Design review of a minibinder against ribosomal protein bL17

The target, large ribosomal subunit protein bL17: MPGTRKLGRTSDQRKAMLRAMVTFLLENGKIETTVTRAKEVAAMTEKMITLGKSSELHSKRQVFAYVTKEAVAKKLFDEIAPKYADRKGGYTKIIKIGPRRGDAAEMAIIQLV

The starting binder, 85 residues long: QDLLYDALILLKAFVENKTSPSSIKALLALIKSIFKTVVENGEADKKIKDLFKEFKIIKKYVDKSGDDEYDEYREMLKKWLKKAQ

Structure prediction before any mutation:
Amino acid sequence: MPGTRKLGRTSDQRKAMLRAMVTFLLENGKIETTVTRAKEVAAMTEKMITLGKSSELHSKRQVFAYVTKEAVAKKLFDEIAPKYADRKGGYTKIIKIGPRRGDAAEMAIIQLV
Amino acid sequence: QDLLYDALILLKAFVENKTSPSSIKALLALIKSIFKTVVENGEADKKIKDLFKEFKIIKKYVDKSGDDEYDEYREMLKKWLKKAQ
Repeated sequence: MPGTRKLGRTSDQRKAMLRAMVTFLLENGKIETTVTRAKEVAAMTEKMITLGKSSELHSKRQVFAYVTKEAVAKKLFDEIAPKYADRKGGYTKIIKIGPRRGDAAEMAIIQLV
Repeated sequence: QDLLYDALILLKAFVENKTSPSSIKALLALIKSIFKTVVENGEADKKIKDLFKEFKIIKKYVDKSGDDEYDEYREMLKKWLKKAQ
């Protein structure tokens, strides 16, 4: 049953990678990656910030389950999300910085605004 | 999309931003898992060649640490980089 043993592995790896990148962005405010990955990170980070603006228990559970570092999840609720209380989305921006040498991947910087 | 590339770029960012050793170890474990899949898919030679600079940066960090906890990763990186020569 080789196929069943590998079912979901690449998806699990992709999810873990995305969680790590979102956590890093929340912690450091800025991350460099490929444009394709930047779009995924930006979307999920904005979702986390929206949840972070809520006082509901369900929102807290979702954030703490997703963000890989408890201290960063606390920072989201205590420091990051409050900065966006009067803003309805658009919490990140993506700055394209051109292709890198080698494989010519399109690179971008994601920043919290 | 090249998941291994994304992971190596993130590790470079972790090192440059002096991310905690525990976070770096967790990401290295993820990179090991991703690379194992790459090997199983027969793509290792191409990926090592394409990402040679990124692998060298990581090996430099792992070698500099001197931490025994990184021994497994030092041996894997040594093997991968030697294969690319």

The site combines a nonpolar patch on the target (M17, A20, M21, F24 and I31) with a polar, largely basic border that includes R9, Q13, R14, R37 and R100. The binder's first helix lays L3, A7, L10, A13, F14 and N17 along the patch and pairs D6 with target R37. Its second helix gathers L30, S33, I34 and T37 around target Q13 and pairs E40 with target R9. Every structure and outcome here is computed, and none is measured.

1. A13Q is predicted to be advantageous over the start, and this design becomes the running best. The alanine, in the binder's first helix, touches only target F24. Glutamine keeps that contact and reaches target E32, forming a hydrogen bond to its backbone. The gain plausibly comes from a side chain long enough to lie across the aromatic ring and present an amide to the strand beyond.

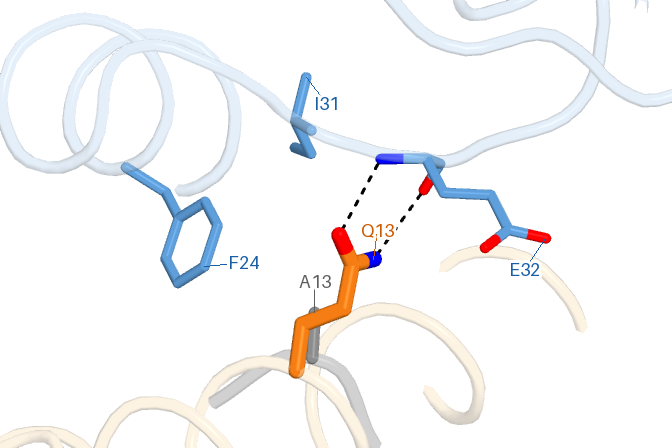
The A13Q change beside target F24, I31 and E32, with the old side chain in gray, the new one in orange and target residues in blue. These views use one predicted model apiece and draw its polar contacts as dashes; the text goes by what most predictions agree on, which may be fewer bonds.

2. Q13S, at the same binder position, is predicted to be damaging, so glutamine stays. Serine still meets target F24 but loses both the packing and the backbone hydrogen bond at target E32. Although polar, it appears too short to reach the strand.

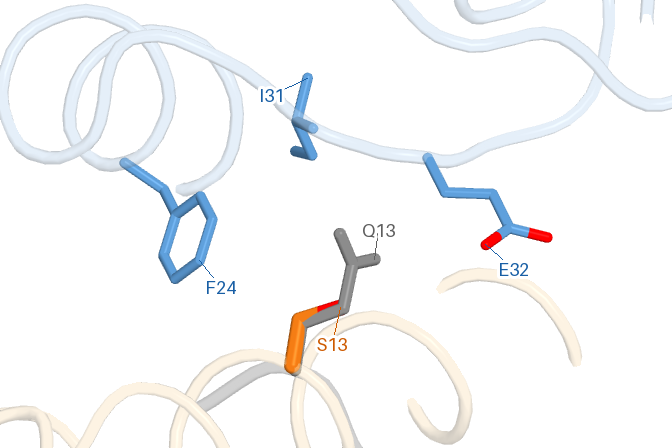
Binder Q13S near target F24, I31 and E32.

3. Y5W+Q13Y+D50H is predicted to be severely damaging and is dropped. Binder position 5 leaves target T34, R100 and M107 for D103. Tyrosine at binder position 13 rests against target F24, I31 and E32 without the backbone hydrogen bond, while position 50, in the third helix, has no lasting target contact in either form. Either first-helix change could be responsible, but the combination isolates none of its parts.

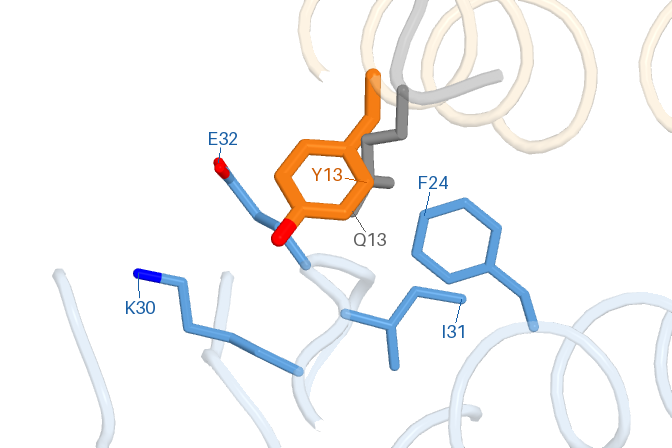
Binder Q13Y among target F24, K30, I31 and E32.

4. S33L, in the second helix, is predicted to be tolerated, leaving the running best as it is. Leucine preserves the backbone hydrogen bond with target Q13 but cannot make the one from the serine hydroxyl. Binder T37 also loses its bond to target R9, so neither lost bond seems essential here.

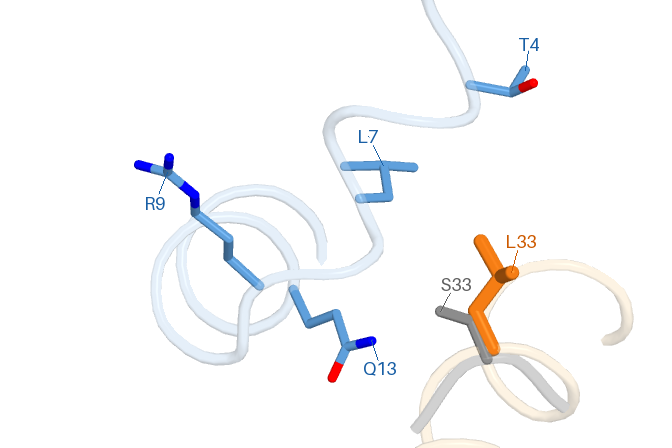
The S33L change with target T4, L7, R9 and Q13.

5. The binder change Q13H is predicted to be damaging and is not kept. Histidine retains the contacts with target F24 and E32, including the backbone hydrogen bond, and adds target I31. The contacts do not explain the setback, though they show that this hydrogen bond alone is not enough to match glutamine.

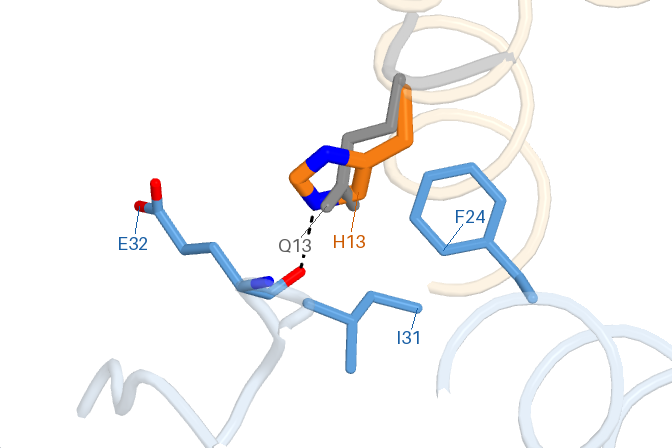
Binder Q13H next to target F24, I31 and E32.

6. L3M, early in the first helix, is predicted to be tolerated, with no gain to carry forward. Methionine lies against target Q13, R14 and M17 just as leucine does. Both are nonpolar and similar in size, which probably makes them interchangeable on this surface.

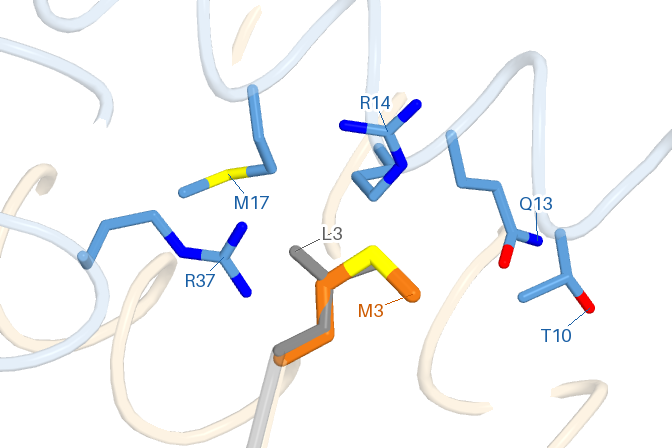
The L3M change amid target T10, Q13, R14, M17 and R37.

7. At the other end of that helix, N17K is predicted to be neutral, and asparagine remains. Both residues contact target F24 and N28. The lysine's methylene groups can presumably supply similar packing, while its charge finds no partner.

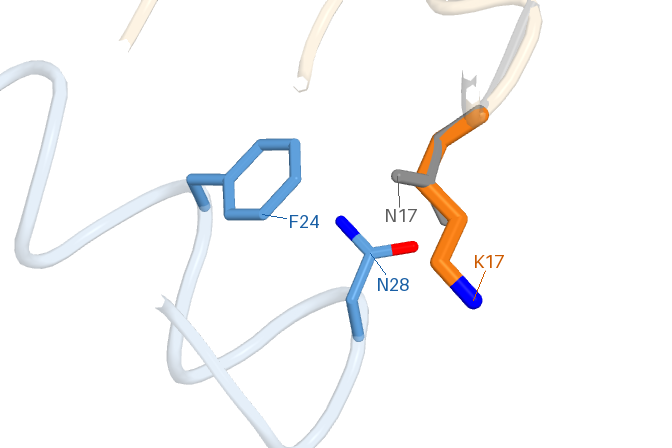
The N17K change beside target F24 and N28.

8. T19Q, in the loop after the first helix, is predicted to be advantageous and joins A13Q in the running best. Threonine only grazes target F24 and K69, whereas glutamine settles against the ring and forms a hydrogen bond with the lysine. Its extra reach seems to extend the interface usefully, even though binder D6 loses its packing against target R37.

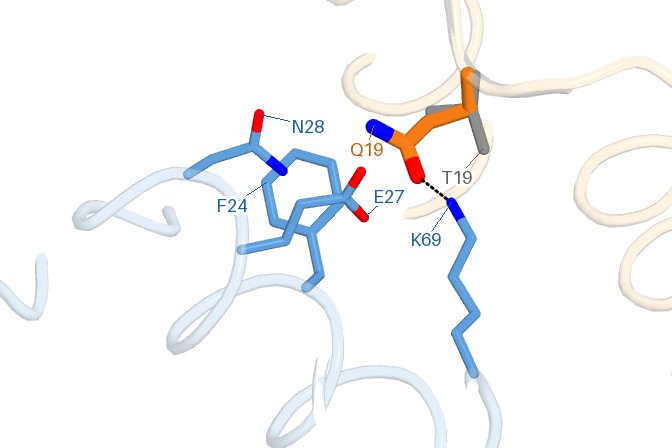
The T19Q change with target F24, E27, N28 and K69.

9. Q1D, at the binder's amino terminus, is predicted to be severely damaging, and the design is set aside. Glutamine hardly reaches target R14, while aspartate forms salt bridges with target R14 and R37, which would ordinarily look helpful. Elsewhere, binder K12 comes close to the like charge of target R100. That repulsion may contribute, but the contacts give no clear account of so large a loss.

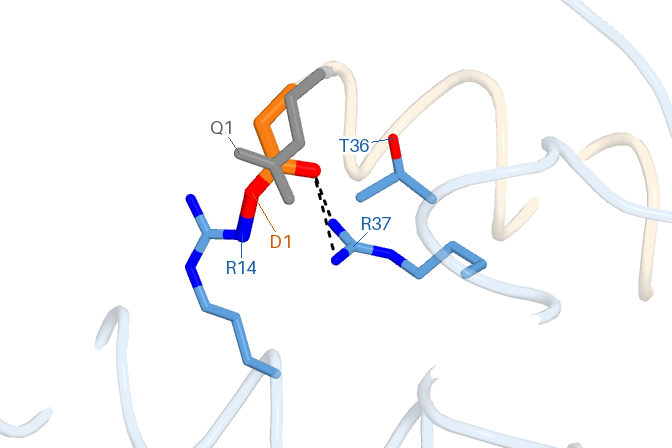
The Q1D change near target R14, T36 and R37.

10. E40Q, in the second helix, is predicted to be tolerated but is not adopted. Removing the charge breaks the salt bridge with target R9, and glutamine finds no stable contact in its place. The pair may contribute little, as is common for salt bridges that compete with water.

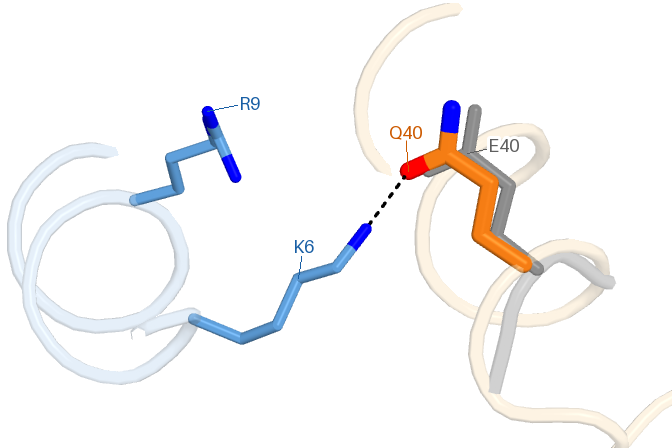
The E40Q change alongside target K6 and R9.

11. Q1D+D2N+I9L is predicted to be advantageous, and all three changes enter the running best. Binder D1 again bridges to target R14 and R37. Binder N2 brushes target R100 and D103, where the aspartate has no steady contact, and position 9 in the first helix shifts from target M107 to E32. Binder L10 meanwhile loses contact with target A20 and F24. Since Q1D alone is severely damaging, its effect evidently depends on its companions. D2N may avoid adjacent negative charges, or I9L may seat the helix differently, but this design cannot separate the two.

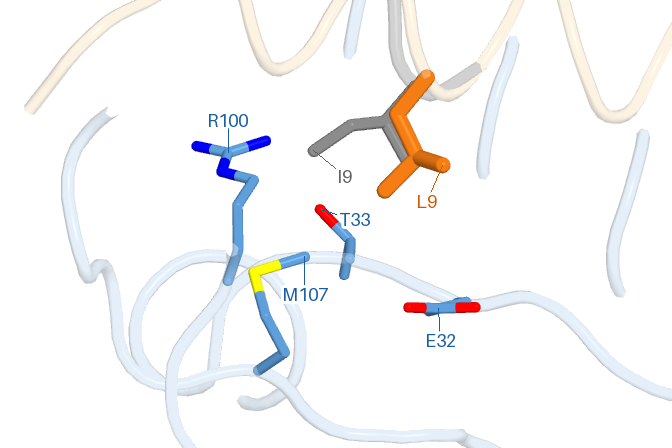
The I9L change with target E32, T33, R100 and M107.

12. Q13K+S20W+I34S is predicted to be severely damaging and is discarded. In the running best, binder Q13 engages target F24 and E32, loop residue S20 skims target K69, and binder I34 leans on target Q13. The altered binder cannot be placed reliably on the target, so there are no new contacts to interpret and no single change to blame.

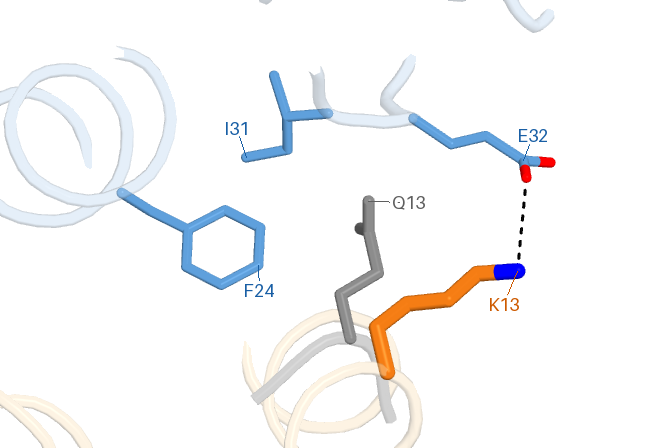
Binder Q13K with target F24, I31 and E32.

13. E40Q, now made on the updated running best, is again predicted to be tolerated, and glutamate stays. Target R9 loses its salt bridge to binder position 40 and its hydrogen bond to binder T37. The same outcome in two backgrounds suggests that this edge of the interface carries little weight.

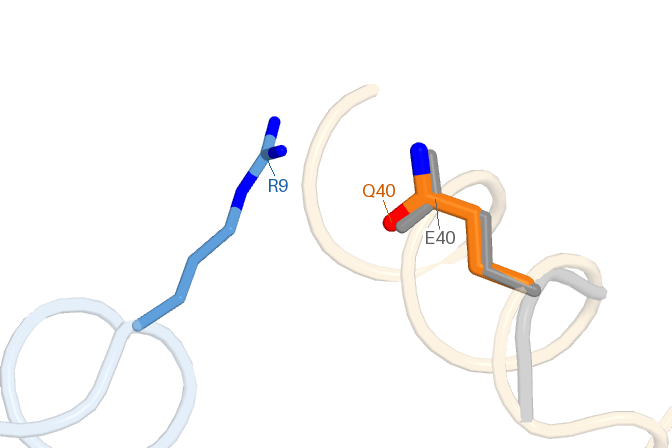
The E40Q change beside target R9.

14. L10F+N17T+I34A is predicted to be highly damaging, so the running best stands. In the middle of the first helix, phenylalanine keeps target M21 and exchanges M17 for A20, F24 and I31. Binder T17 only just reaches target F24 and N28, binder A34 nearly loses target Q13, and binder Q13 comes off target F24. The larger ring may displace its neighbours while the shorter side chains thin the packing, but their shares are unknown.

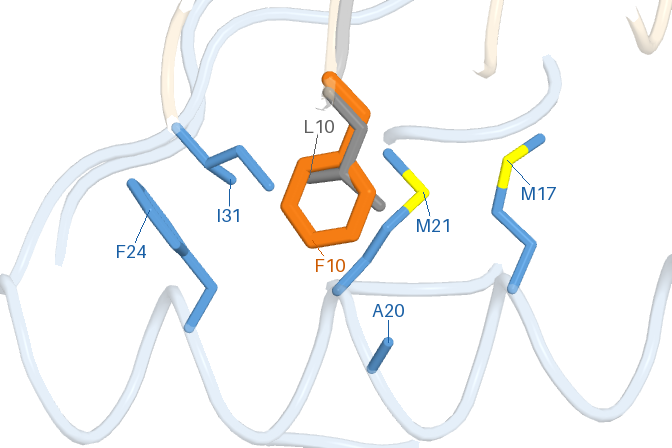
The L10F change among target M17, A20, M21, F24 and I31.

15. S23T, early in the second helix, is predicted to be neutral and is not carried forward. Either residue makes only glancing contact with target K69, so the added methyl group appears to have little to do. Binder Q19 regains a hydrogen bond to target K69 that the running best now lacks, while binder N17 slips off target N28.

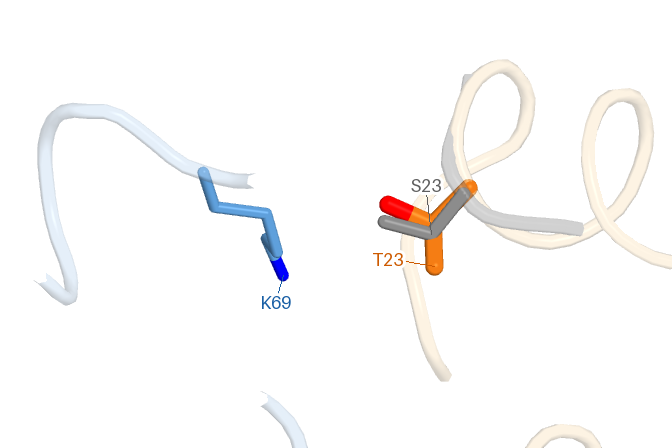
The S23T change near target K69.

16. N2E+Q19A+D68P is predicted to be damaging, and none of its changes is kept. Binder position 2 gives up its faint contact with target R100 and D103, and alanine at position 19 no longer reaches target F24. Binder position 68 has no steady target contact, though proline could disturb the fourth helix. A cost from shortening Q19 would agree with design 8, but it is not isolated here.

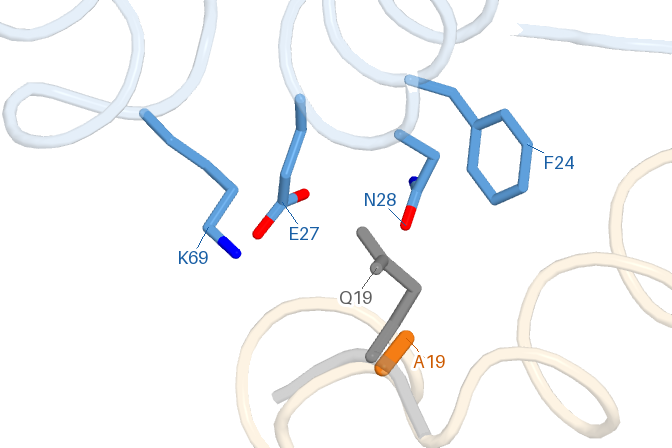
The Q19A change with target F24, E27, N28 and K69.

17. D1K is predicted to be damaging, and aspartate is retained. The salt bridges with target R14 and R37 disappear, and lysine holds no lasting contact. In this background, a positive side chain probably suits the neighbouring arginines less well than a negative one.

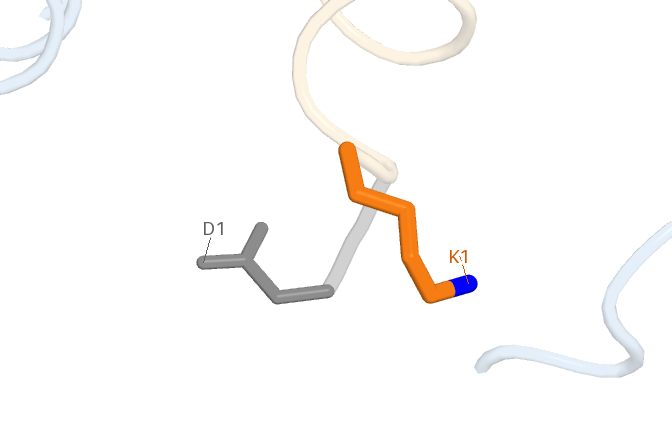
The D1K change, with the old binder laid onto the new pose and no target residue close enough to draw.

18. D6Q+Q13K+S33Y is predicted to be severely damaging and is dropped. Binder position 6 trades salt bridges with target R37 and R100 for a hydrogen bond to target T33 and packing against T34. Binder K13 forms a salt bridge with target E32 but lacks the bond to its backbone, and binder Y33 keeps only the backbone hydrogen bond with target Q13. Binder D1 also parts from target R14. Weaker pairing with the arginines is a plausible cause, although the changes cannot be judged separately.

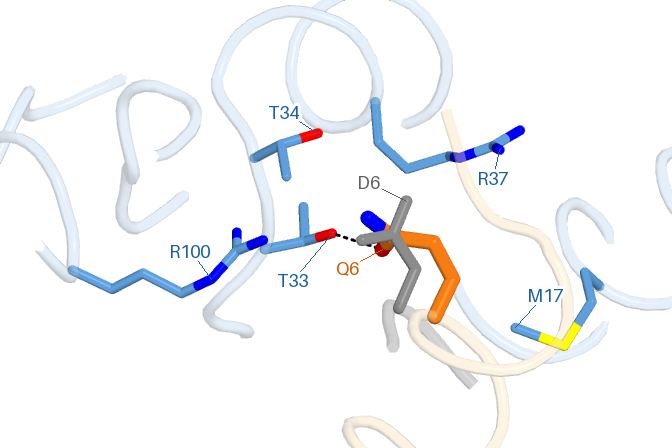
The D6Q change amid target M17, T33, T34, R37 and R100.

19. N41I, late in the second helix, is predicted to be tolerated without displacing the running best. Isoleucine still lies against target K6 but cannot form the asparagine's hydrogen bond to it. Either that bond matters little or nonpolar packing makes up for it.

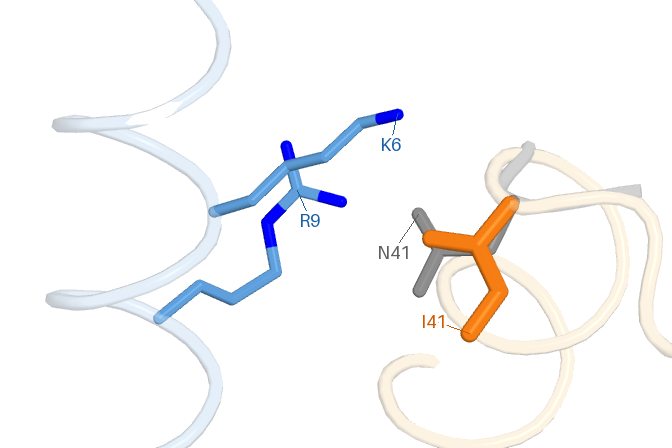
The N41I change beside target K6 and R9.

The best overall is design 11, which carries Q1D+D2N+I9L+A13Q+T19Q. It is predicted to be strongly advantageous over the start, and its interface is modelled with confidence.

Its sequence: DNLLYDALLLLKQFVENKQSPSSIKALLALIKSIFKTVVENGEADKKIKDLFKEFKIIKKYVDKSGDDEYDEYREMLKKWLKKAQ

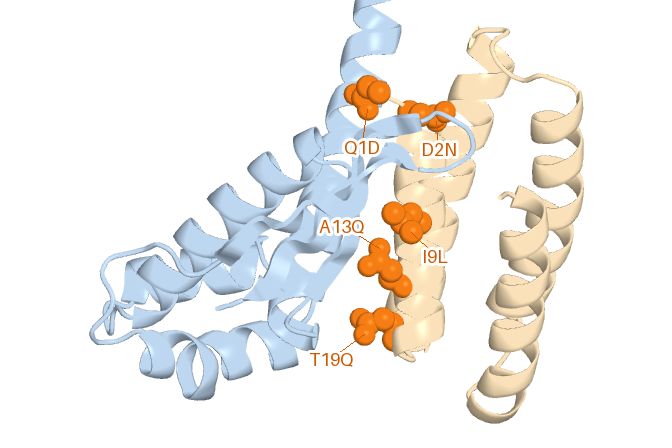
The whole final complex, with the target in pale blue, the binder in pale orange and the side chains that differ from the start as orange spheres.

The predictions favor a binder that covers the target's nonpolar patch and reaches its rim with long, neutral polar side chains. Binder L3, A7, L10 and L30 cover target M17, F14 meets target F24, and I34 rests on target Q13. Nonpolar residues are the natural choice at these positions, although only position 3 is varied alone, and it accepts methionine. The clearest evidence supports glutamine at binder positions 13 and 19, both against target F24, with the former also bonded to the backbone of target E32.

Near target R14, R37 and R100, the predictions favor aspartate at binder positions 1 and 6, with reservations. D1 is favored only in the company of N2 and L9, and the case for D6 rests on its contacts and a combined change. Binder positions 17, 23, 33, 40 and 41 accept the single changes tried without gain. The choices to avoid on the binder are alanine, serine or histidine at position 13, lysine at position 1, and Q1D alone. Larger aromatic residues at positions 5, 10 and 13, lysine at 13 and small residues at 34 also call for caution, though they appear only in combinations predicted to be damaging.